# Designing a nanobody against a Patescibacteria host attachment protein

Target, a host attachment protein from the Patescibacteria group (possibly a single domain): MKIPEPLHSYDKATLLVMTDSEHAKPFLLKDRDITPLEEINIDFPPKDNEDWREADTMTPGGIHSAHTEEKLDTEKVRRFSQMLANMLQTLLQDGVYEELILTVPHEHVNEFVEALHNDVRARLTMTIPKLLTKEPLLEILERVQKEA

Starting nanobody, numbered sequentially along its chain: QVQLVESGGGSVQAGGSLRLSCAASGQTSNIVMMGWFRQAPGKEREGVAALDTILDRTYYADSVKGRFTVSLDNAKNTVYLQMNSLKPEDTALYYCAALALTLTETNTFKLFGYWGQGTQVTVSA

The predicted pose of the binder on its target:
Amino acid sequence: MKIPEPLHSYDKATLLVMTDSEHAKPFLLKDRDITPLEEINIDFPPKDNEDWREADTMTPGGIHSAHTEEKLDTEKVRRFSQMLANMLQTLLQDGVYEELILTVPHEHVNEFVEALHNDVRARLTMTIPKLLTKEPLLEILERVQKEA
Amino acid sequence: QVQLVESGGGSVQAGGSLRLSCAASGQTSNIVMMGWFRQAPGKEREGVAALDTILDRTYYADSVKGRFTVSLDNAKNTVYLQMNSLKPEDTALYYCAALALTLTETNTFKLFGYWGQGTQVTVSA
């Protein structure tokens, strides 16, 4: 997929990550190329690895927890923000991107930004405090480039 | 890739205690859960205890709750299973397992399960 004129190209590899606080849609921007990376949608526990089949008996629903079922929107956000932060650090260390753009719902933006490792945060060039995971990518790019 | 090595198994009389250890090495920063499973002869493998390494939450099978405690030493990348008030029905091969987010060659993260080779626990009447 290509970045159309009059939008500008990206001379530094830029990772655009849109999250709704439980899922992330990463896109790599380089020159006029848009490379979608696989959506990050990780359910706990995952069920697609045969070697971990018994993990289902160890999930919060299968084993009595010492913690309350309290919501837990904040706990989901904390888990996902930490997982995303670790993923972004690994991608940076592997040389996948040089700059980061993050979109995240307004109410969670501080949690996601503060979870980032310092090296990753130093690459964060823009944060958009909006839920954009369902918007067309080109409209998101127009917003990103207008706000720069 | 994650490698897991269990230790601490052995024989003990009923009512006794054992502490199992599982050392993790390799790409350990992306481990999201660690746990213990067991398999007695002629039975299917079953979950015993687990630790959510991100939220620091512990989970236990009903058969071991109150007797077993799972814990983590982050400095050593080692999970422990403290087993107290052991019963003959706890006799099994105990496996350490981990779920880790692993980066694929297509620059995506997928959860993979990793397993140790097991350590035997035998509880005599």
């Amino acid at each position: 997929m290509k970045i159309p004129e009059p939008l500008h190209s990206y001379d530094k590899a830029t990772l655009l990550v849109m999250t709704d606080s439980e899922h992330a849609k990463p896109f790599l921007l380089k020159d006029r190329d848009i490379t979608p990376l696989e959506e990050i949608n990780i359910d706990f526990p995952p069920k697609d690895n045969e070697d971990w089949r018994e993990a289902d008996t160890m999930t919060p629903g299968g084993i009595h927890s010492a913690h309350t079922e309290e919501k837990l929107d904040t706990e989901k956000v904390r888990r996902f923000s930490q997982m995303l932060a670790n993923m972004l650090q690994t991608l940076l260390q592997d040389g996948v991107y040089e700059e980061l753009i993050l979109t995240v719902p307004h109410e969670h933006v501080n949690e996601f930004v503060e979870a980032l490792h310092n090296d990753v945060r130093a690459r964060l060039t823009m944060t958009i405090p909006k839920l954009l995971t369902k918007e067309p990518l080109l409209e998101i790019l127009e917003r990103v480039q207008k706000e720069a | 890739q994650v490698q897991l090595v269990e230790s601490g198994g052995g024989s003990v009389q009923a009512g006794g205690s054992l502490r199992l250890s599982c050392a993790a090495s390799g790409q350990t920063s992306n481990i999201v859960m660690m746990g213990w499973f067991r398999q007695a002869p002629g039975k299917e493998r079953e979950g015993v205890a687990a630790l959510d390494t991100i939220l620091d939450r512990t989970y236990y099978a009903d058969s071991v709750k109150g007797r077993f405690t799972v814990s983590l030493d982050n400095a050593k990348n080692t999970v422990y299973l403290q087993m107290n008030s052991l019963k003959p029905e706890d006799t099994a091969l105990y496996y350490c397992a981990a779920l880790a987010l692993t980066l694929t060659e297509t620059n995506t993260f997928k959860l993979f399960g990793y397993w140790g080779q097991g350590t035997q626990v035998t509880v005599s009447a």

All structures and binding effects here are computed predictions that would need testing in the laboratory.

## CDR3 and its neighbouring loops

Problem 1. What happens when two CDR3 phenylalanines become more polar through F109H and F112S?

Solution. The variant is predicted to bind worse, so the starting design remains the current lead. Binder F109 rests against target M87, T90 and L91, while F112 only grazes target N49. Histidine may suit that largely hydrophobic patch poorly, but the variant cannot be placed reliably, and the two effects cannot be separated.

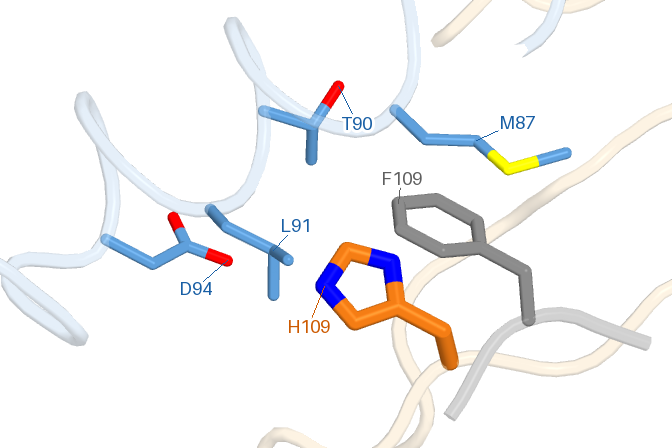
F109H overlaid on the earlier pose, with the old side chain gray, the new one orange, and target M87, T90, L91 and D94 blue. Here and below, any dashes link polar atoms that lie close in one sampled model; the discussion ignores those that don't recur across predictions.

Problem 2. How does the binder respond to V32L in CDR1 together with Y59L in CDR2?

Solution. The pair is predicted to weaken binding and is dropped. Binder V32 lies against target F44, and binder Y59 against target I63. One substitution adds bulk and the other removes an aromatic ring, but with no dependable pose, the new contacts are unknown.

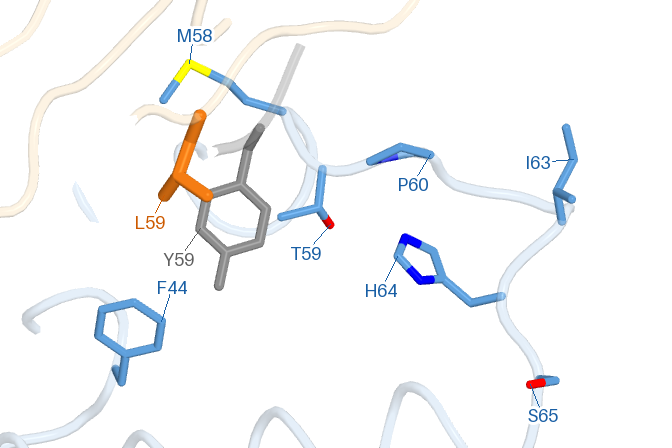
Y59L with target F44, M58, T59, P60 and I63.

Problem 3. What comes of combining D56N in CDR2 with F109I in CDR3?

Solution. This design is predicted to bind worse, and the current lead stands. Binder D56 has no stable target contact, whereas F109 covers target M87, T90 and L91. Isoleucine is hydrophobic but lacks the flat ring, so shape may matter here, although the second substitution and an uncertain pose leave that open.

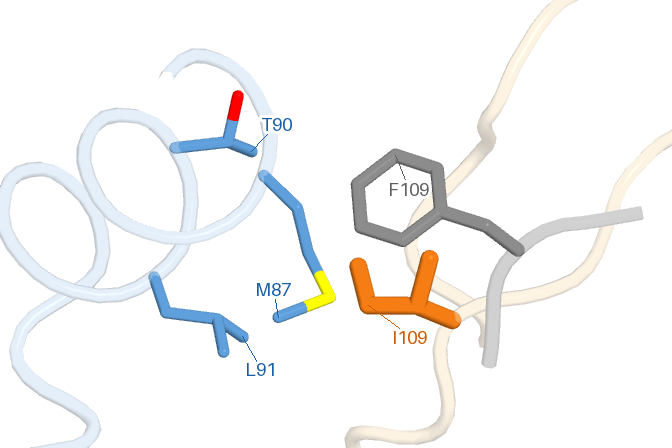
F109I with target M87, T90 and L91.

Problem 4. How do L99P and N107G, both in CDR3, affect binding?

Solution. They are predicted to weaken it, and neither is kept. Binder L99 sits against target P46 and W52, while N107 brushes target L37, L91 and V96. Proline restricts a backbone and glycine loosens it, so either could disturb the loop, but there is no trustworthy pose to confirm this.

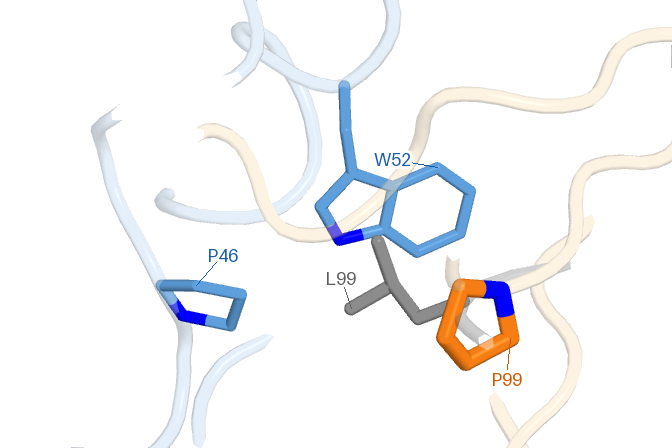
L99P overlaid on the earlier pose, with target P46 and W52.

Problem 5. What does L111I do on its own in CDR3?

Solution. The variant is predicted to bind worse and is set aside. Binder L111 contacts target P46, and the isoleucine variant has no reliable placement. The two side chains are the same size and similarly hydrophobic, which suggests that the position of the branch matters.

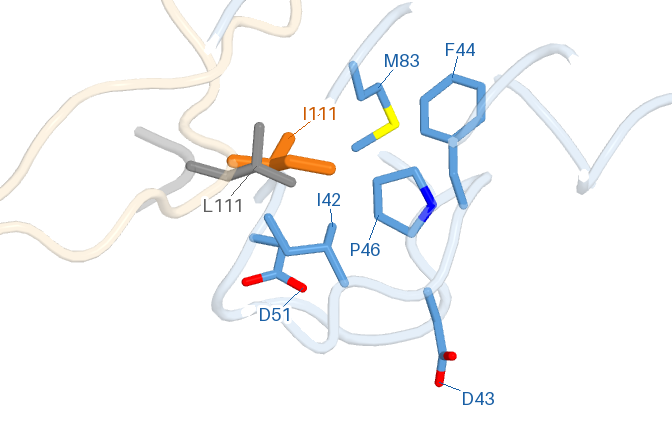
L111I with target I42, F44 and P46.

## Around the target helix from E75 to D94

Problem 6. What follows from N30L in CDR1 and A98V in CDR3?

Solution. The design is predicted to bind far better and becomes the current lead. Binder N30 hydrogen-bonds to target T90, whereas L30 lies against target M83 and N86, plausibly burying more nonpolar surface. Binder position 98 only skims target W52 with either side chain.

The pose also shifts. Binder R45 gains a salt bridge to target D51, and binder L101 reaches target N86. Binder I54 and L103 leave target M83 and L91 respectively, and binder T108 loses its hydrogen bond to target E38. This trial alone cannot divide the credit between the substitutions.

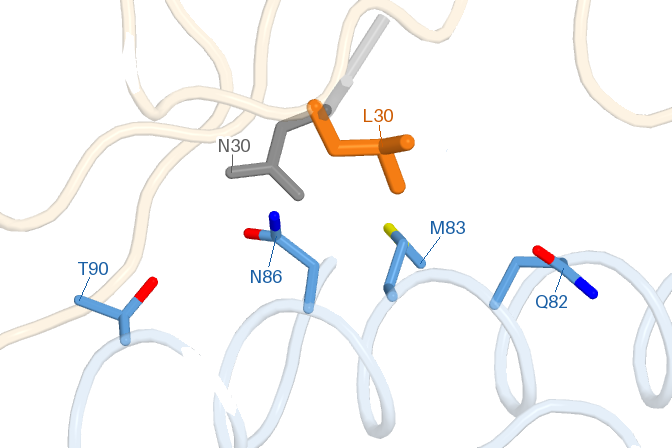
N30L with target Q82, M83, N86 and T90.

Problem 7. How does the current lead fare with L101P and F109Y in CDR3?

Solution. Together they are predicted to weaken binding, so both are discarded. Binder L101 touches target I42, M83, N86 and M87, but proline retains only a faint contact with M83. Binder Y109 keeps target M87 and trades T90 and L91 for E38 and I40, adding backbone hydrogen bonds to target E39 and N41. The new contacts apparently do not repay the lost packing.

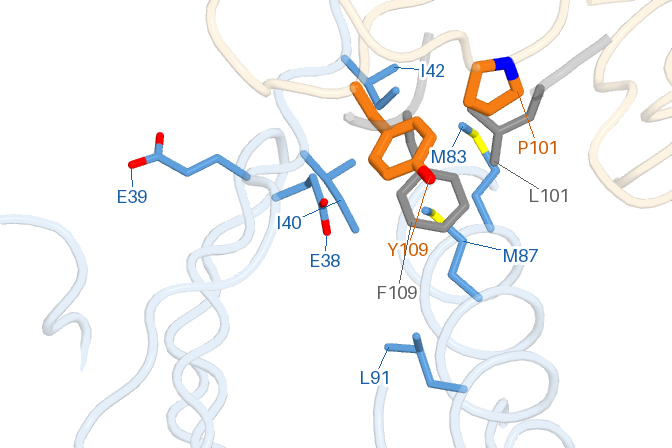
F109Y and L101P with target E38, I40, I42, M83, M87 and L91.

Problem 8. What is the effect of S29T in CDR1 alongside Y59V in CDR2?

Solution. This pair is predicted to strengthen binding, and both are carried forward. Binder S29 hardly reaches target N86, but T29 rests on target N86 and M87 and hydrogen-bonds to T90. Threonine keeps a hydroxyl and adds a methyl group, which seems suited to this mixed surface.

Binder Y59, by now against target M58, T59 and P60, gives way to a valine that lightly touches target A55, M58 and T59. Binder L101 also loses target N86. The new threonine contacts are a tempting explanation, but neither substitution is tested alone.

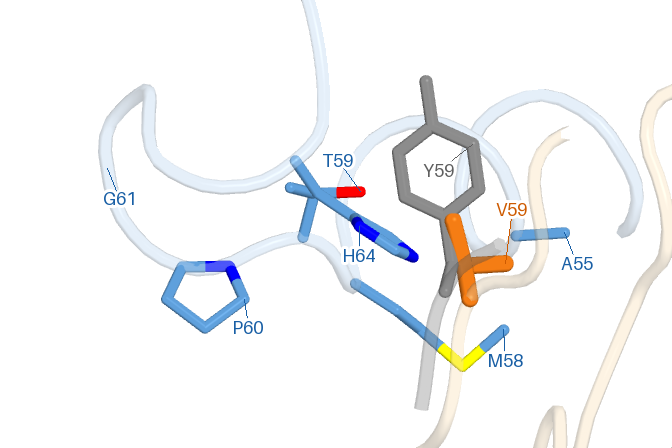
Y59V with target A55, M58, T59 and P60.

Problem 9. What happens with T29F in CDR1 and R57Q in CDR2?

Solution. The variant is predicted to bind far worse and is not kept. Phenylalanine lacks the hydroxyl of binder T29, which bonds to target T90, and glutamine cannot replace the salt bridge from binder R57 to target E75. Either loss could matter, though the new pose is too uncertain to tell.

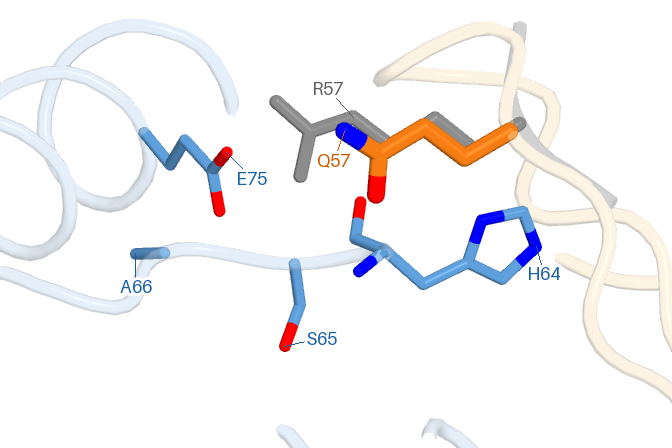
R57Q overlaid on the earlier pose, with target H64, S65, A66 and E75.

Problem 10. How do V59Y in CDR2 and L101P in CDR3 act together?

Solution. They are predicted to weaken binding greatly, leaving the current lead in place. Binder Y59 meets target M58 and T59 more fully than valine does, while P101 keeps target M83 and M87 but loses I42. The pose shifts, bringing binder L103 onto target L91 and pulling binder T29 from target N86, M87 and T90. Both trials containing L101P lose ground, which casts suspicion on proline without isolating it.

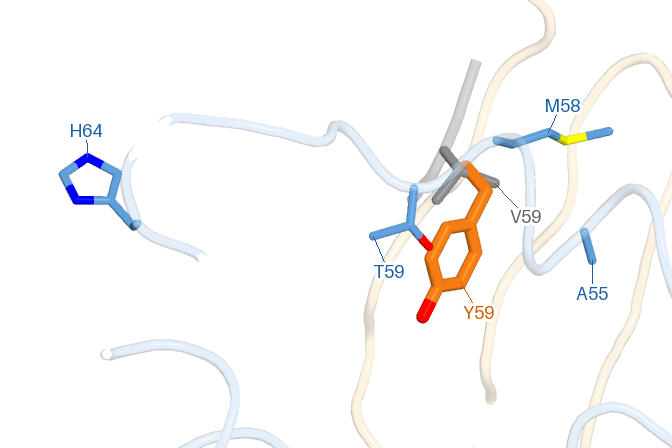
V59Y with target A55, M58, T59 and H64.

## Target W52 and the surrounding interface

Problem 11. What does G113S, near the end of CDR3, do?

Solution. The serine variant is predicted to bind better and takes over as the current lead. Binder G113 makes only glancing contact with target N49 and W52, whereas S113 hydrogen-bonds to both, so a small polar side chain appears to fit well. Further away, the backbones of binder G47, T58 and Y60 gain hydrogen bonds to target E54, G61 and T59 respectively.

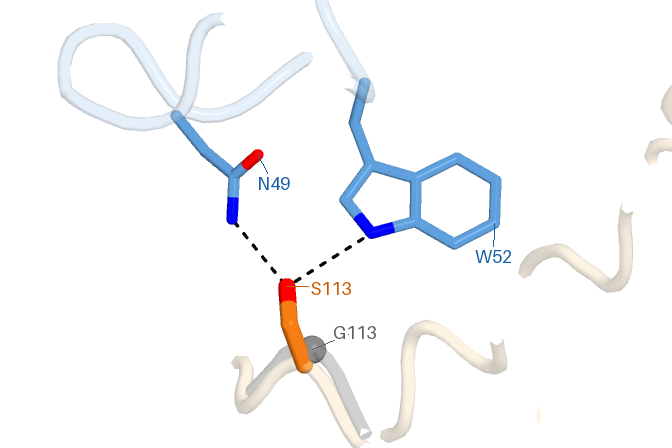
G113S with target N49 and W52.

Problem 12. What results from the larger CDR3 side chains of A97I and L101Y?

Solution. The design is predicted to bind much worse and is dropped. Binder position 97 stays against target W52. Binder Y101 keeps target M83 and M87 but exchanges packing on I42 for a hydrogen bond to the backbone of target N41. Binder M33 gains target P46, and binder D52 packs against target F44 and R79, yet binder T29 loses target N86, M87 and T90. The extra bulk may push CDR1 off the helix.

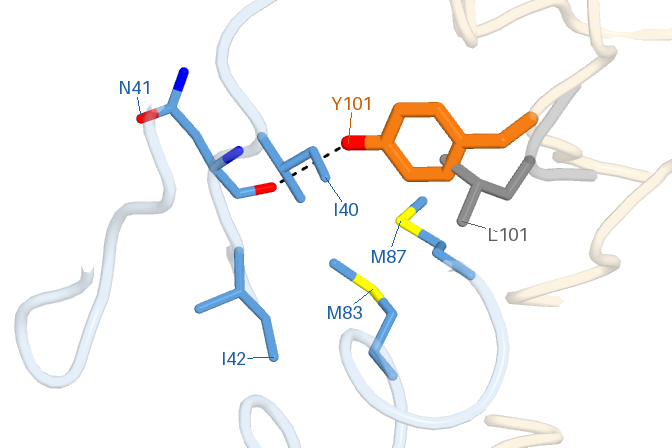
L101Y with target I40, N41, I42, M83 and M87.

## CDR2 and target R79

Problem 13. How does binding change with T29A in CDR1 and I54E in CDR2?

Solution. It is predicted to weaken sharply, so neither substitution stays. Alanine lacks the hydroxyl and reach that binder T29 offers target N86, M87 and T90. Glutamate puts a charge where binder I54 leans on target R79 and Q82. No reliable pose shows which matters more.

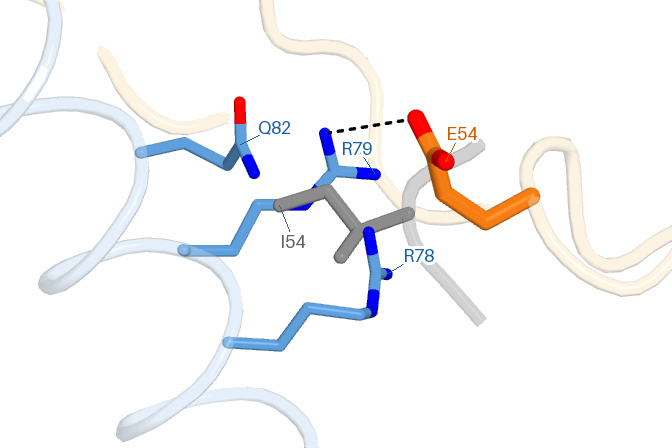
I54E with target R78, R79 and Q82.

Problem 14. What about I54D alone?

Solution. This variant is predicted to bind far worse and is also rejected. An acid near target R79 might look attractive, but binder D52 already forms a salt bridge with that arginine. Binder I54 probably supplies nonpolar packing against target R79 and Q82 that a short, charged aspartate cannot, though the variant's pose is unresolved.

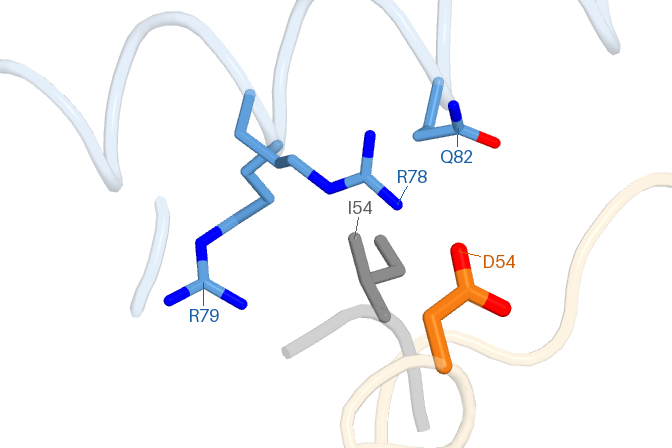
I54D overlaid on the earlier pose, with target R78, R79 and Q82.

## The middle and base of CDR3

Problem 15. What does F109Y do by itself?

Solution. The added hydroxyl is predicted to weaken binding greatly, so phenylalanine stays. As in trial 7, binder Y109 keeps target M87, leaves T90 and L91 for E38 and I40, and forms backbone hydrogen bonds with target E39 and N41. Binder I54 gains target M83, but binder T29 loses target N86 and T90, and binder L55 loses target E75. The hydrophobic patch seems to accommodate the hydroxyl poorly.

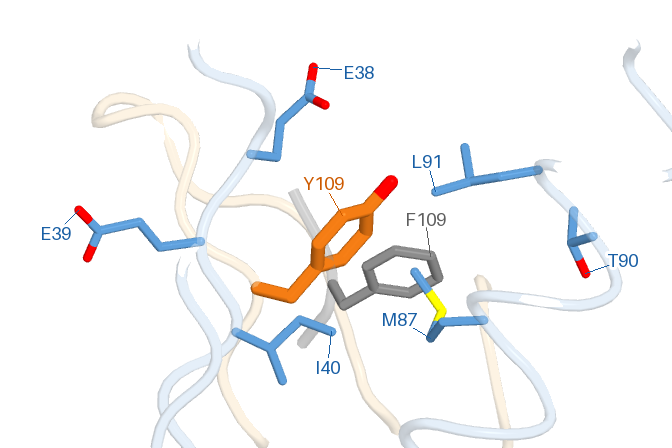
F109Y with target E38, E39, I40, M87, T90 and L91.

Problem 16. What follows from D56I in CDR2 and S113L in CDR3?

Solution. The pair is predicted to weaken binding severely and is discarded. Binder position 56 has no lasting target contact either way. Binder L113 rests on target D51, giving up serine's hydrogen bonds to target N49 and W52. Binder F37 moves from target D51 and W52 to A55, and binder G47 loses its bond to target E54. The contacts point toward S113L, though D56I may contribute.

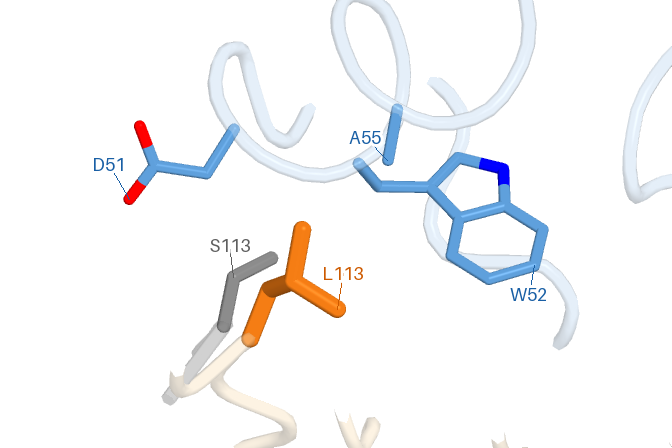
S113L with target D51, W52 and A55, the old binder overlaid on the new pose.

Problem 17. What happens when V98A restores the starting residue in CDR3?

Solution. The variant is predicted to bind far worse, so valine is retained. Both residues scarcely touch target W52, and direct contact does not explain the result. Elsewhere, binder T58 and Y60 lose their backbone hydrogen bonds to target G61 and T59, and Y60 no longer rests on target G61. Valine may act indirectly by supporting the binder's shape.

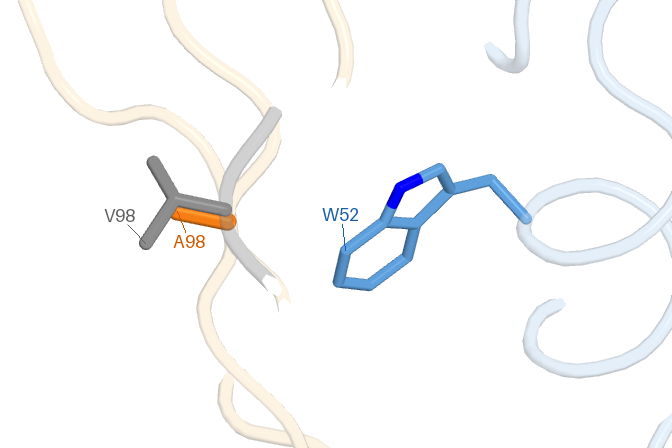
V98A with target W52.

## What this target wants from a binder

The best design comes from trial 11 and carries S29T, N30L, Y59V, A98V and G113S. It is predicted to bind far better than the start, with a confidently modelled interface.

Final sequence: QVQLVESGGGSVQAGGSLRLSCAASGQTTLIVMMGWFRQAPGKEREGVAALDTILDRTVYADSVKGRFTVSLDNAKNTVYLQMNSLKPEDTALYYCAVLALTLTETNTFKLFSYWGQGTQVTVSA

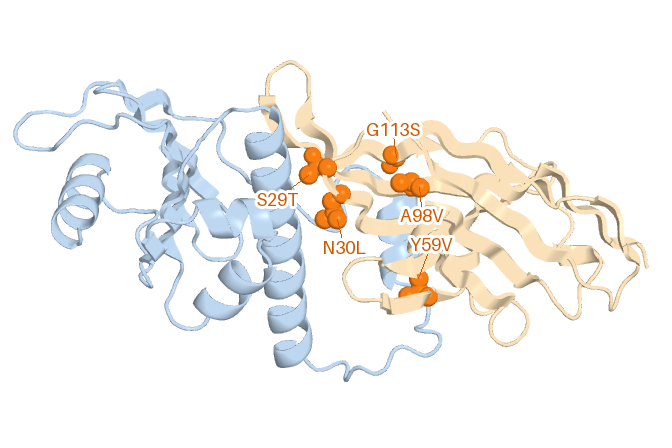
The final complex, with the target pale blue, the binder pale orange and the side chains that differ from the start as orange spheres.

Along target M83 to L91, the predictions favor hydrophobic binder residues L30, L101 and F109, with a small hydroxyl-bearing T29 reaching target T90. Around target R79 and Q82, they favor nonpolar binder I54, flanked by salt bridges from binder D52 to target R79 and from binder R57 to target E75.

Around target P46 and W52, the favored design packs with binder M33, F37, A97, L99 and L111, while a small polar S113 bonds to target N49 and W52. Valine is preferred to alanine at binder position 98 despite its minimal contact.

The predictions argue against aspartate at binder position 54, tyrosine at 109 and isoleucine at 111. Less certainly, because the evidence comes from paired substitutions, they also disfavor proline at 99 or 101, bulkier residues at 29, 97, 101 or 113, and removing the charge at 57.